User: The target is antibiotic biosynthesis monooxygenase from Microbacterium sp. JB110.

Target sequence: MLAITTRRPSSLAGCATRRDAAMADHGTAGVLTAVVTMTVKPDREEDYLAFVTGVMETVHREEPDVLLYVMHRHPQLPHTFVWVERYASRAALEAHSGSVHMAAAFQELPQFLTAPPEILELEQSLPA

Starting minibinder sequence: MSLEEMVRVLRRLVAGFLDHPEFLYFFTKYPIEWIERRARREGNREILEALRRLRRRLEQDVPPDPREIMEALREVEEAVRRAR

Backbone model:
Amino acid sequence: MLAITTRRPSSLAGCATRRDAAMADHGTAGVLTAVVTMTVKPDREEDYLAFVTGVMETVHREEPDVLLYVMHRHPQLPHTFVWVERYASRAALEAHSGSVHMAAAFQELPQFLTAPPEILELEQSLPA
Amino acid sequence: MSLEEMVRVLRRLVAGFLDHPEFLYFFTKYPIEWIERRARREGNREILEALRRLRRRLEQDVPPDPREIMEALREVEEAVRRAR
């Protein structure tokens, strides 16, 4: 079954168009959170964990505007992992997603997965 | 990131998933949104129309047909080149 993603319209009070880029300067107002669920082939789990550990280390080392990039094992579903990712801004998310190291990682992921990942993107709605 | 760079990311992802077309929608979602957002800000209807055709192929076929996706991608790339 195709993974379902939830679309989040901008809901800023006032002017949304020109202020999306400027929201990155307002403490946590521009922070984006992504929750990504991956279901891993049972016989590939060890290889998956080794692979994504390297990806996580690279992100932590090279991307200071990625505020959080952490994998969790799902407490109930077997072979299921949930990533919680926080980006300082939409520009940080774009830089992450468009980086050479993530492009390489994305190409390797299907070998480990039973289905496409599911993603839920969240915007922080309260300024700091 | 420039429109050209965004389109290069999109091409790399599409090309990398030709053998796994069921993953195309997930991995191309954000690059498509980046290009769409930029084209809307700049009022570039040709890019928006090309993206609409690409999105239709990704969303309506299960799994998407890689050849049709590559053709639609070429239209996006050409529209971006003309926007320079």

Expert: All structures and binding outcomes here are computed predictions, not measurements.

User: If you tried E33D in the binder, what would you anticipate for binding?

Expert: A predicted improvement. E33, on the binder's second helix, sits near the target's E121, which is also negative. The shorter D33 is clear of it and only grazes target E94. Less repulsion may explain the gain, although binder W34 also stops packing on target S97 and G98. This variant becomes the parent.

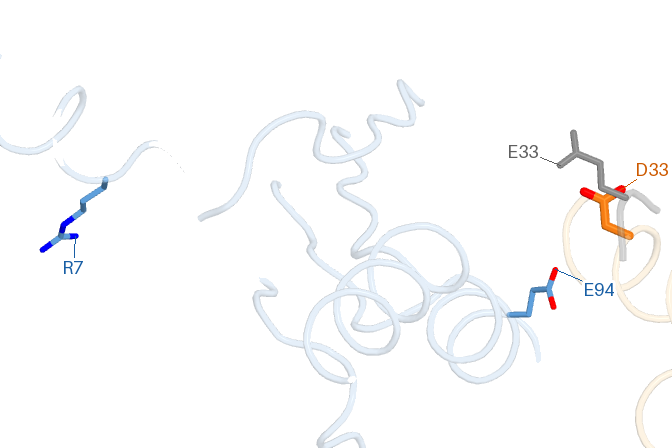
E33D with target R7 and E94, showing the old side chain in gray, the new one in orange and target residues in blue. Each close-up shows one of several predicted models, with close polar atoms joined by dashes; some don't hold up in repeat predictions, and the text doesn't count them.

User: How does F26Y affect recognition of the target?

Expert: Recognition is predicted to suffer. F26, on the second helix, rests against target P117 and I119, and the tyrosine variant cannot be placed reliably. An added hydroxyl probably suits that nonpolar patch poorly. The parent keeps F26.

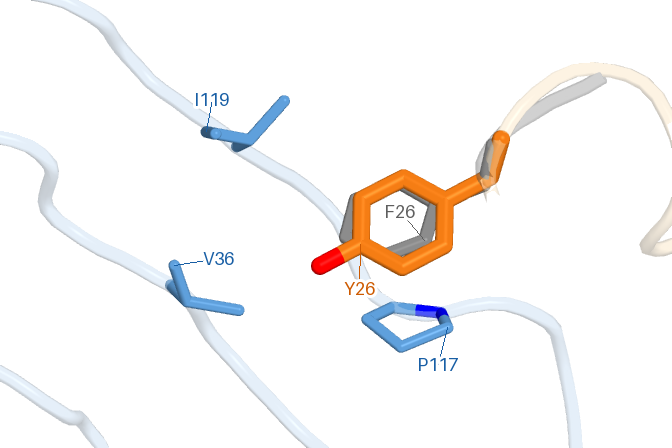
F26Y laid onto the parent's pose, with target V36, P117 and I119.

User: What's the verdict on F27M?

Expert: Unfavourable, with weaker predicted binding. The binder's F27 packs against target F106, L109 and P117, while methionine leaves the binding mode uncertain. A flexible chain may fill this hydrophobic site less well than a rigid ring.

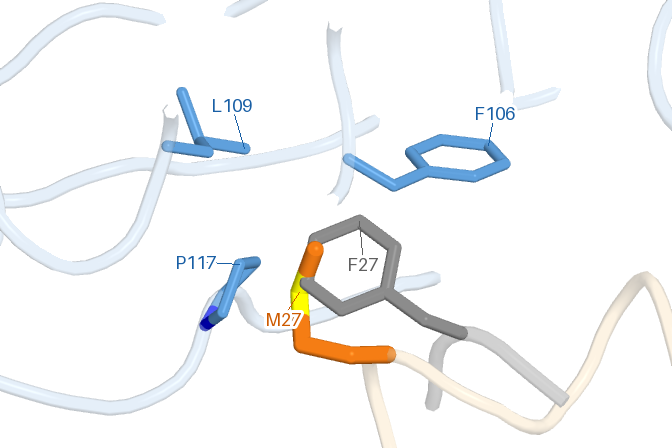
F27M with target F106, L109 and P117.

User: Would leaving F26W off the panel mean missing a better binder?

Expert: No, predicted binding declines. No dependable pose emerges to show whether tryptophan retains the contacts with target P117 and I119. Since tyrosine also loses, there may be little room for anything larger than phenylalanine.

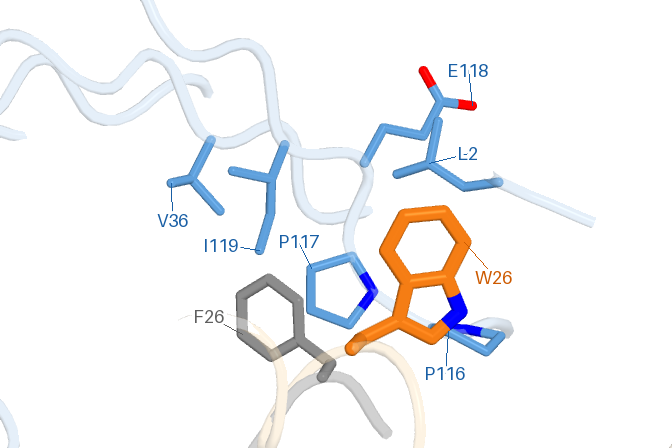
F26W with target L2, V36, P116, P117, E118 and I119.

User: Does V9F/F26L weaken or strengthen the binder's grip?

Expert: It greatly weakens the predicted grip. In the parent, V9 on the first helix lies against target G98, and F26 covers target P117 and I119. The variant has no trustworthy placement. Crowding at position 9 or reduced packing at 26 could be responsible, but their effects cannot be separated.

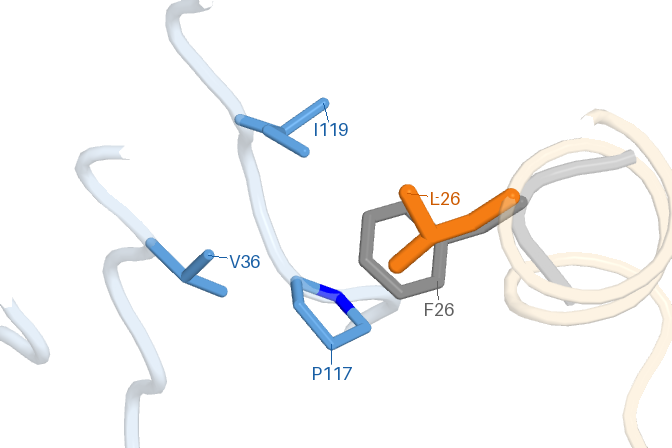
F26L laid onto the parent's pose, with target V36, P117 and I119.

User: What would you expect from P31Q?

Expert: A decline in predicted binding. P31, in the binder's second helix, only brushes target S97, and with glutamine the pose is uncertain. So light a contact does not explain the loss, though proline might help by shaping the helix.

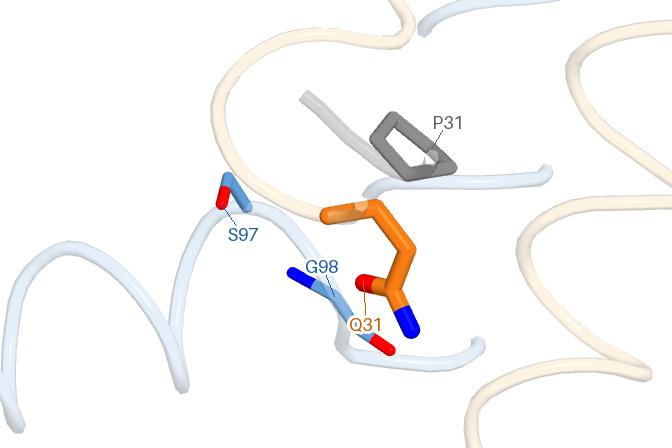
P31Q with target S97 and G98.

User: What does D33Y do to recognition?

Expert: Modelled recognition suffers. Binder D33 lightly touches target E94, whereas tyrosine finds no stable partner, and binder R12 loses its packing against target Q107. Simply removing the negative charge at position 33 appears insufficient, so D33 stays.

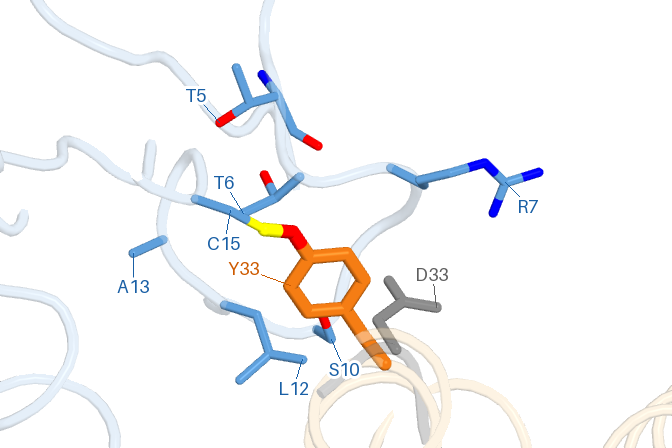
D33Y with the parent laid onto the new pose, showing target T5, T6, R7, S10, L12, A13 and C15.

User: And the verdict on Y30L?

Expert: Unfavourable: binding is predicted to weaken. Y30, on the second helix, packs against target L93, S97, I119 and E121 and hydrogen bonds to E121. Leucine retains only L93, presumably lacking the reach and the hydroxyl. The binder shifts, bringing its M1 onto target E94 and its W34 onto target S97, while its R12 loses both packing and a backbone hydrogen bond with target Q107.

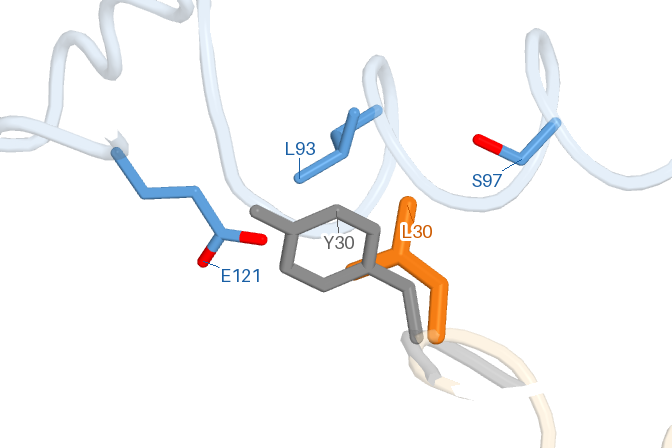
Y30L with the parent laid onto the new pose, showing target L93, S97 and E121.

User: If I drop G16L/F23W, do I miss a better binder?

Expert: No, it is expected to bind less well. Position 16, on the first helix, just grazes target Q107 either way. F23, on the second, lies across target P110, L113, A115, P116 and P117, and tryptophan trades P117 for T114. The pose moves, costing binder R12 its backbone hydrogen bond with target Q107 and binder H20 its contact with target P110. Added bulk at either position could be the cause.

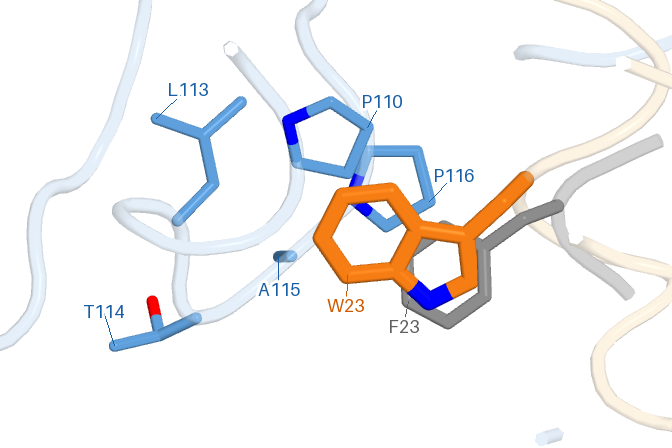
F23W with the parent laid onto the new pose, showing target P110, L113, T114, A115 and P116.

User: Does K29R loosen or tighten the grip?

Expert: It loosens the predicted grip. K29, on the second helix, has no consistent target contact, while arginine packs against target L2 and forms a salt bridge with E121. These apparently useful contacts do not explain the decline. The parent keeps K29.

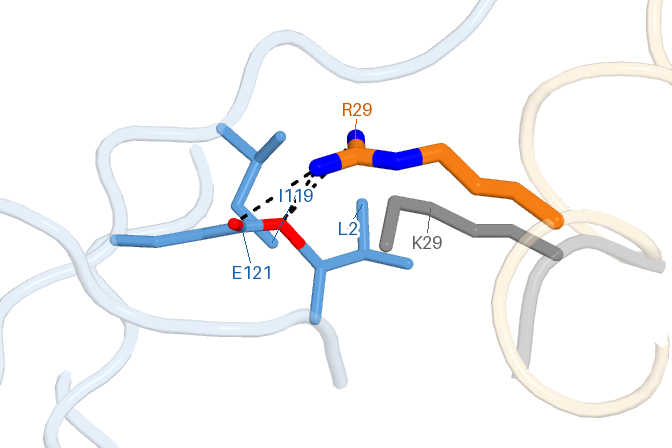
K29R with target L2, I119 and E121.

User: What outcome would you anticipate for Y30F?

Expert: A large predicted decline. Phenylalanine keeps the ring but lacks the hydroxyl that bonds to target E121, and the binder no longer settles into a reliable pose. Together with Y30L, this suggests that hydrophobic packing alone is not enough here and that the hydrogen bond helps position the binder.

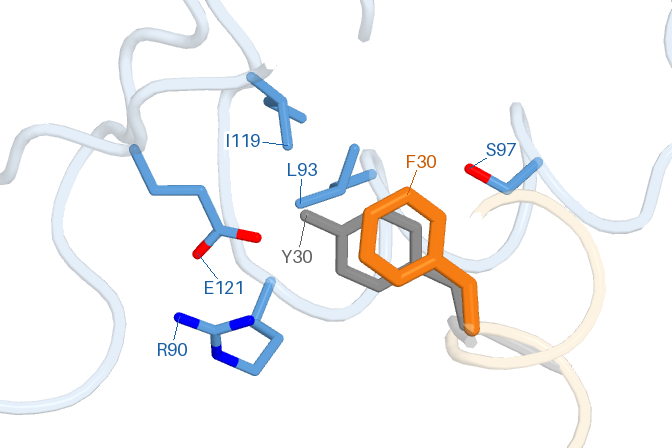
Y30F laid onto the parent's pose, with target R90, L93, S97, I119 and E121.

User: How well does the binder recognise the target with F17L?

Expert: Predicted recognition improves greatly. F17, on the first helix, contacts target F106, Q107 and P110, while leucine keeps only P110. The contacts alone do not account for the gain, but a smaller hydrophobic side chain may let its neighbours seat more comfortably. F17L joins E33D in the parent.

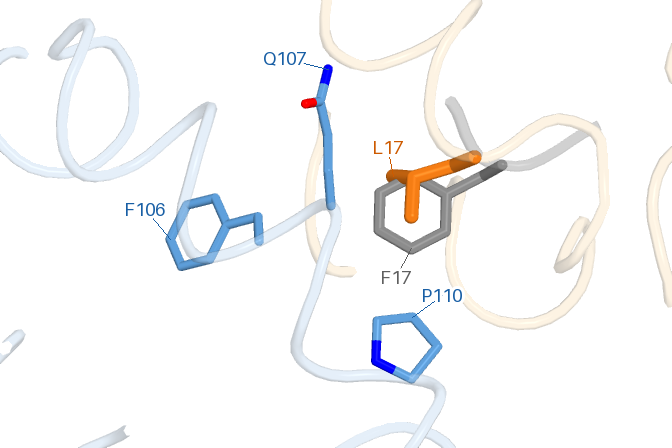
F17L with target F106, Q107 and P110.

User: What's the verdict on R12E/H20Y?

Expert: Favourable: predicted binding improves. Position 12, on the first helix, keeps its backbone hydrogen bond with target Q107 despite the charge reversal. In the binder's following loop, Y20 retains histidine's contact with target P110 and also reaches Q111. That broader packing may help, but neither mutation is tested alone. Both are carried forward.

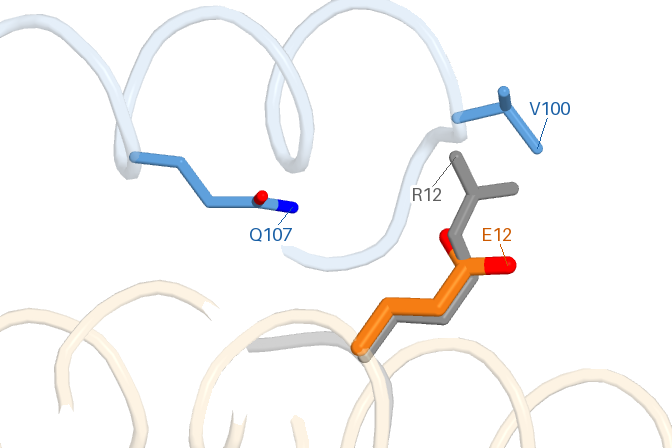
R12E with target V100 and Q107.

User: Would leaving out W34G mean missing a better binder?

Expert: Yes, it is predicted to bind far better. W34, on the second helix, leans on target E94, which glycine scarcely reaches. Binder V9 moves from target G98 to V100, binder P31 gains target G98, and binder D33 packs against E94. Meanwhile, binder M6 leaves G98 and binder Y30 leaves target S97. The bulky indole may have been obstructing a better fit. This variant becomes the parent.

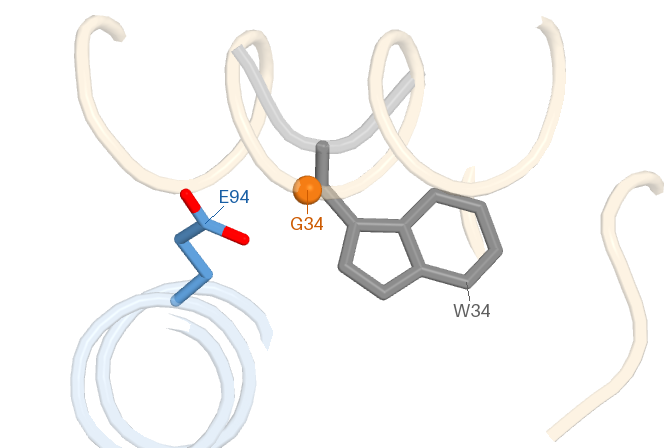
W34G with target E94.

User: Does P31I weaken or strengthen the hold on the target?

Expert: It weakens the modelled hold. Binder P31 now sits against target S97 and G98, and isoleucine keeps only G98. Binder Y30 regains S97, but binder V9 loses target V100. As glutamine also loses here, proline's compact ring or its backbone constraint seems to suit this spot.

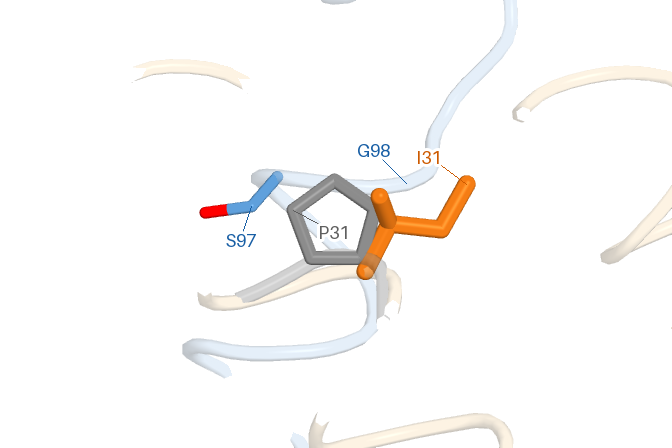
P31I with target S97 and G98.

User: What would you expect if the binder carried L13Y?

Expert: A steep fall in predicted binding. L13, on the first helix, packs against target A103 and F106. Tyrosine keeps both and adds a hydrogen bond to the backbone of target S97, but the pose shifts. Binder V9 slips from target V100 to G98, which binder P31 no longer packs against. Binder Y30 regains S97 and binder D33 escapes the like charge of target E94, yet the displacement caused by the larger ring probably outweighs these gains.

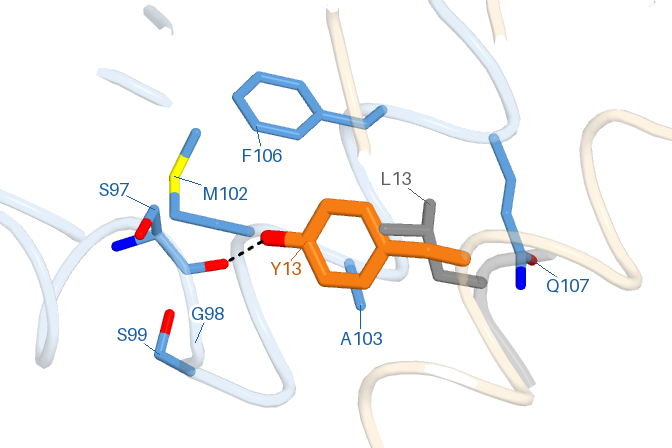
L13Y with target S97, G98, S99, M102, A103, F106 and Q107.

User: What effect does F27I/R37E have on recognition?

Expert: Predicted recognition suffers badly. Binder F27 spans target F106, L109, P110 and P117, while isoleucine reaches only F106. Further along the second helix, R37 packs on target A91 and forms a salt bridge with E94, despite lying near the positive R90. Glutamate merely grazes E94 and cannot form that bridge.

Elsewhere, binder L13 and L17 gain target Q107 and binder F26 gains target F106, while binder V9, Y20 and Y30 lose target V100, Q111 and I119, respectively. The missing ring, the missing salt bridge or both could be to blame. The parent stands.

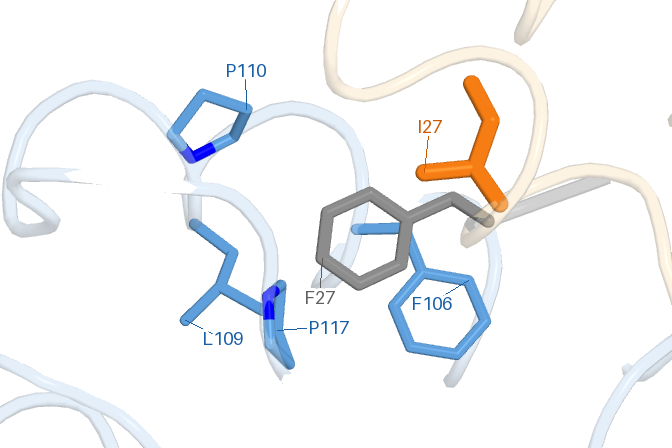
F27I with target F106, L109, P110 and P117.

User: Which design comes out best overall?

Expert: The one carrying R12E/F17L/H20Y/E33D/W34G. It is predicted to bind far better than the starting design, and its interface is modelled with confidence.

Final sequence: MSLEEMVRVLRELVAGLLDYPEFLYFFTKYPIDGIERRARREGNREILEALRRLRRRLEQDVPPDPREIMEALREVEEAVRRAR

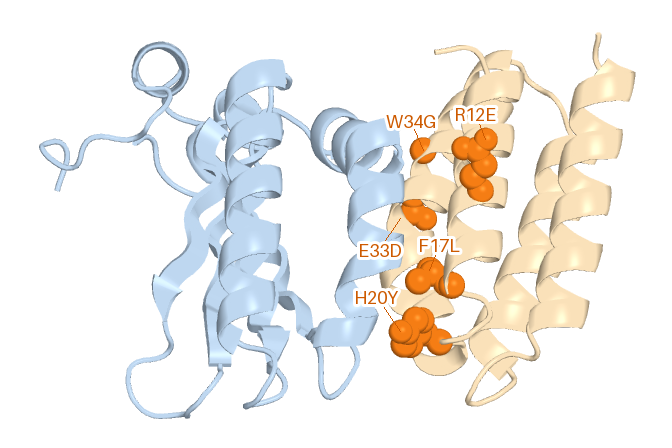
The whole final complex, with the target in pale blue, the binder in pale orange and side chains that differ from the start as orange spheres.

User: So what does this target want from a binder?

Expert: The predictions favour phenylalanines at binder positions 23, 26 and 27, covering the largely hydrophobic target surface from F106 to I119, although position 23 is only changed as part of a pair. Beside them, position 30 does best as tyrosine, with its hydroxyl reaching target E121.

On the first helix, they favour moderate aliphatic side chains: V9 against target V100, L13 against target A103 and F106, and L17 against target P110. The binder's E12 and Y20 are supported as a pair. Near target E94, S97 and G98, compact binder residues do best, namely P31, D33 and G34, with R37 supplying a salt bridge to E94.

The predictions argue against replacing the phenylalanines at 26 and 27, removing the hydroxyl at 30, or putting large rings at 13, 17, 33 or 34. They also caution against judging a mutation by the contacts it adds: K29R and L13Y make new interactions yet fare worse, while the largest predicted gains come from making side chains smaller.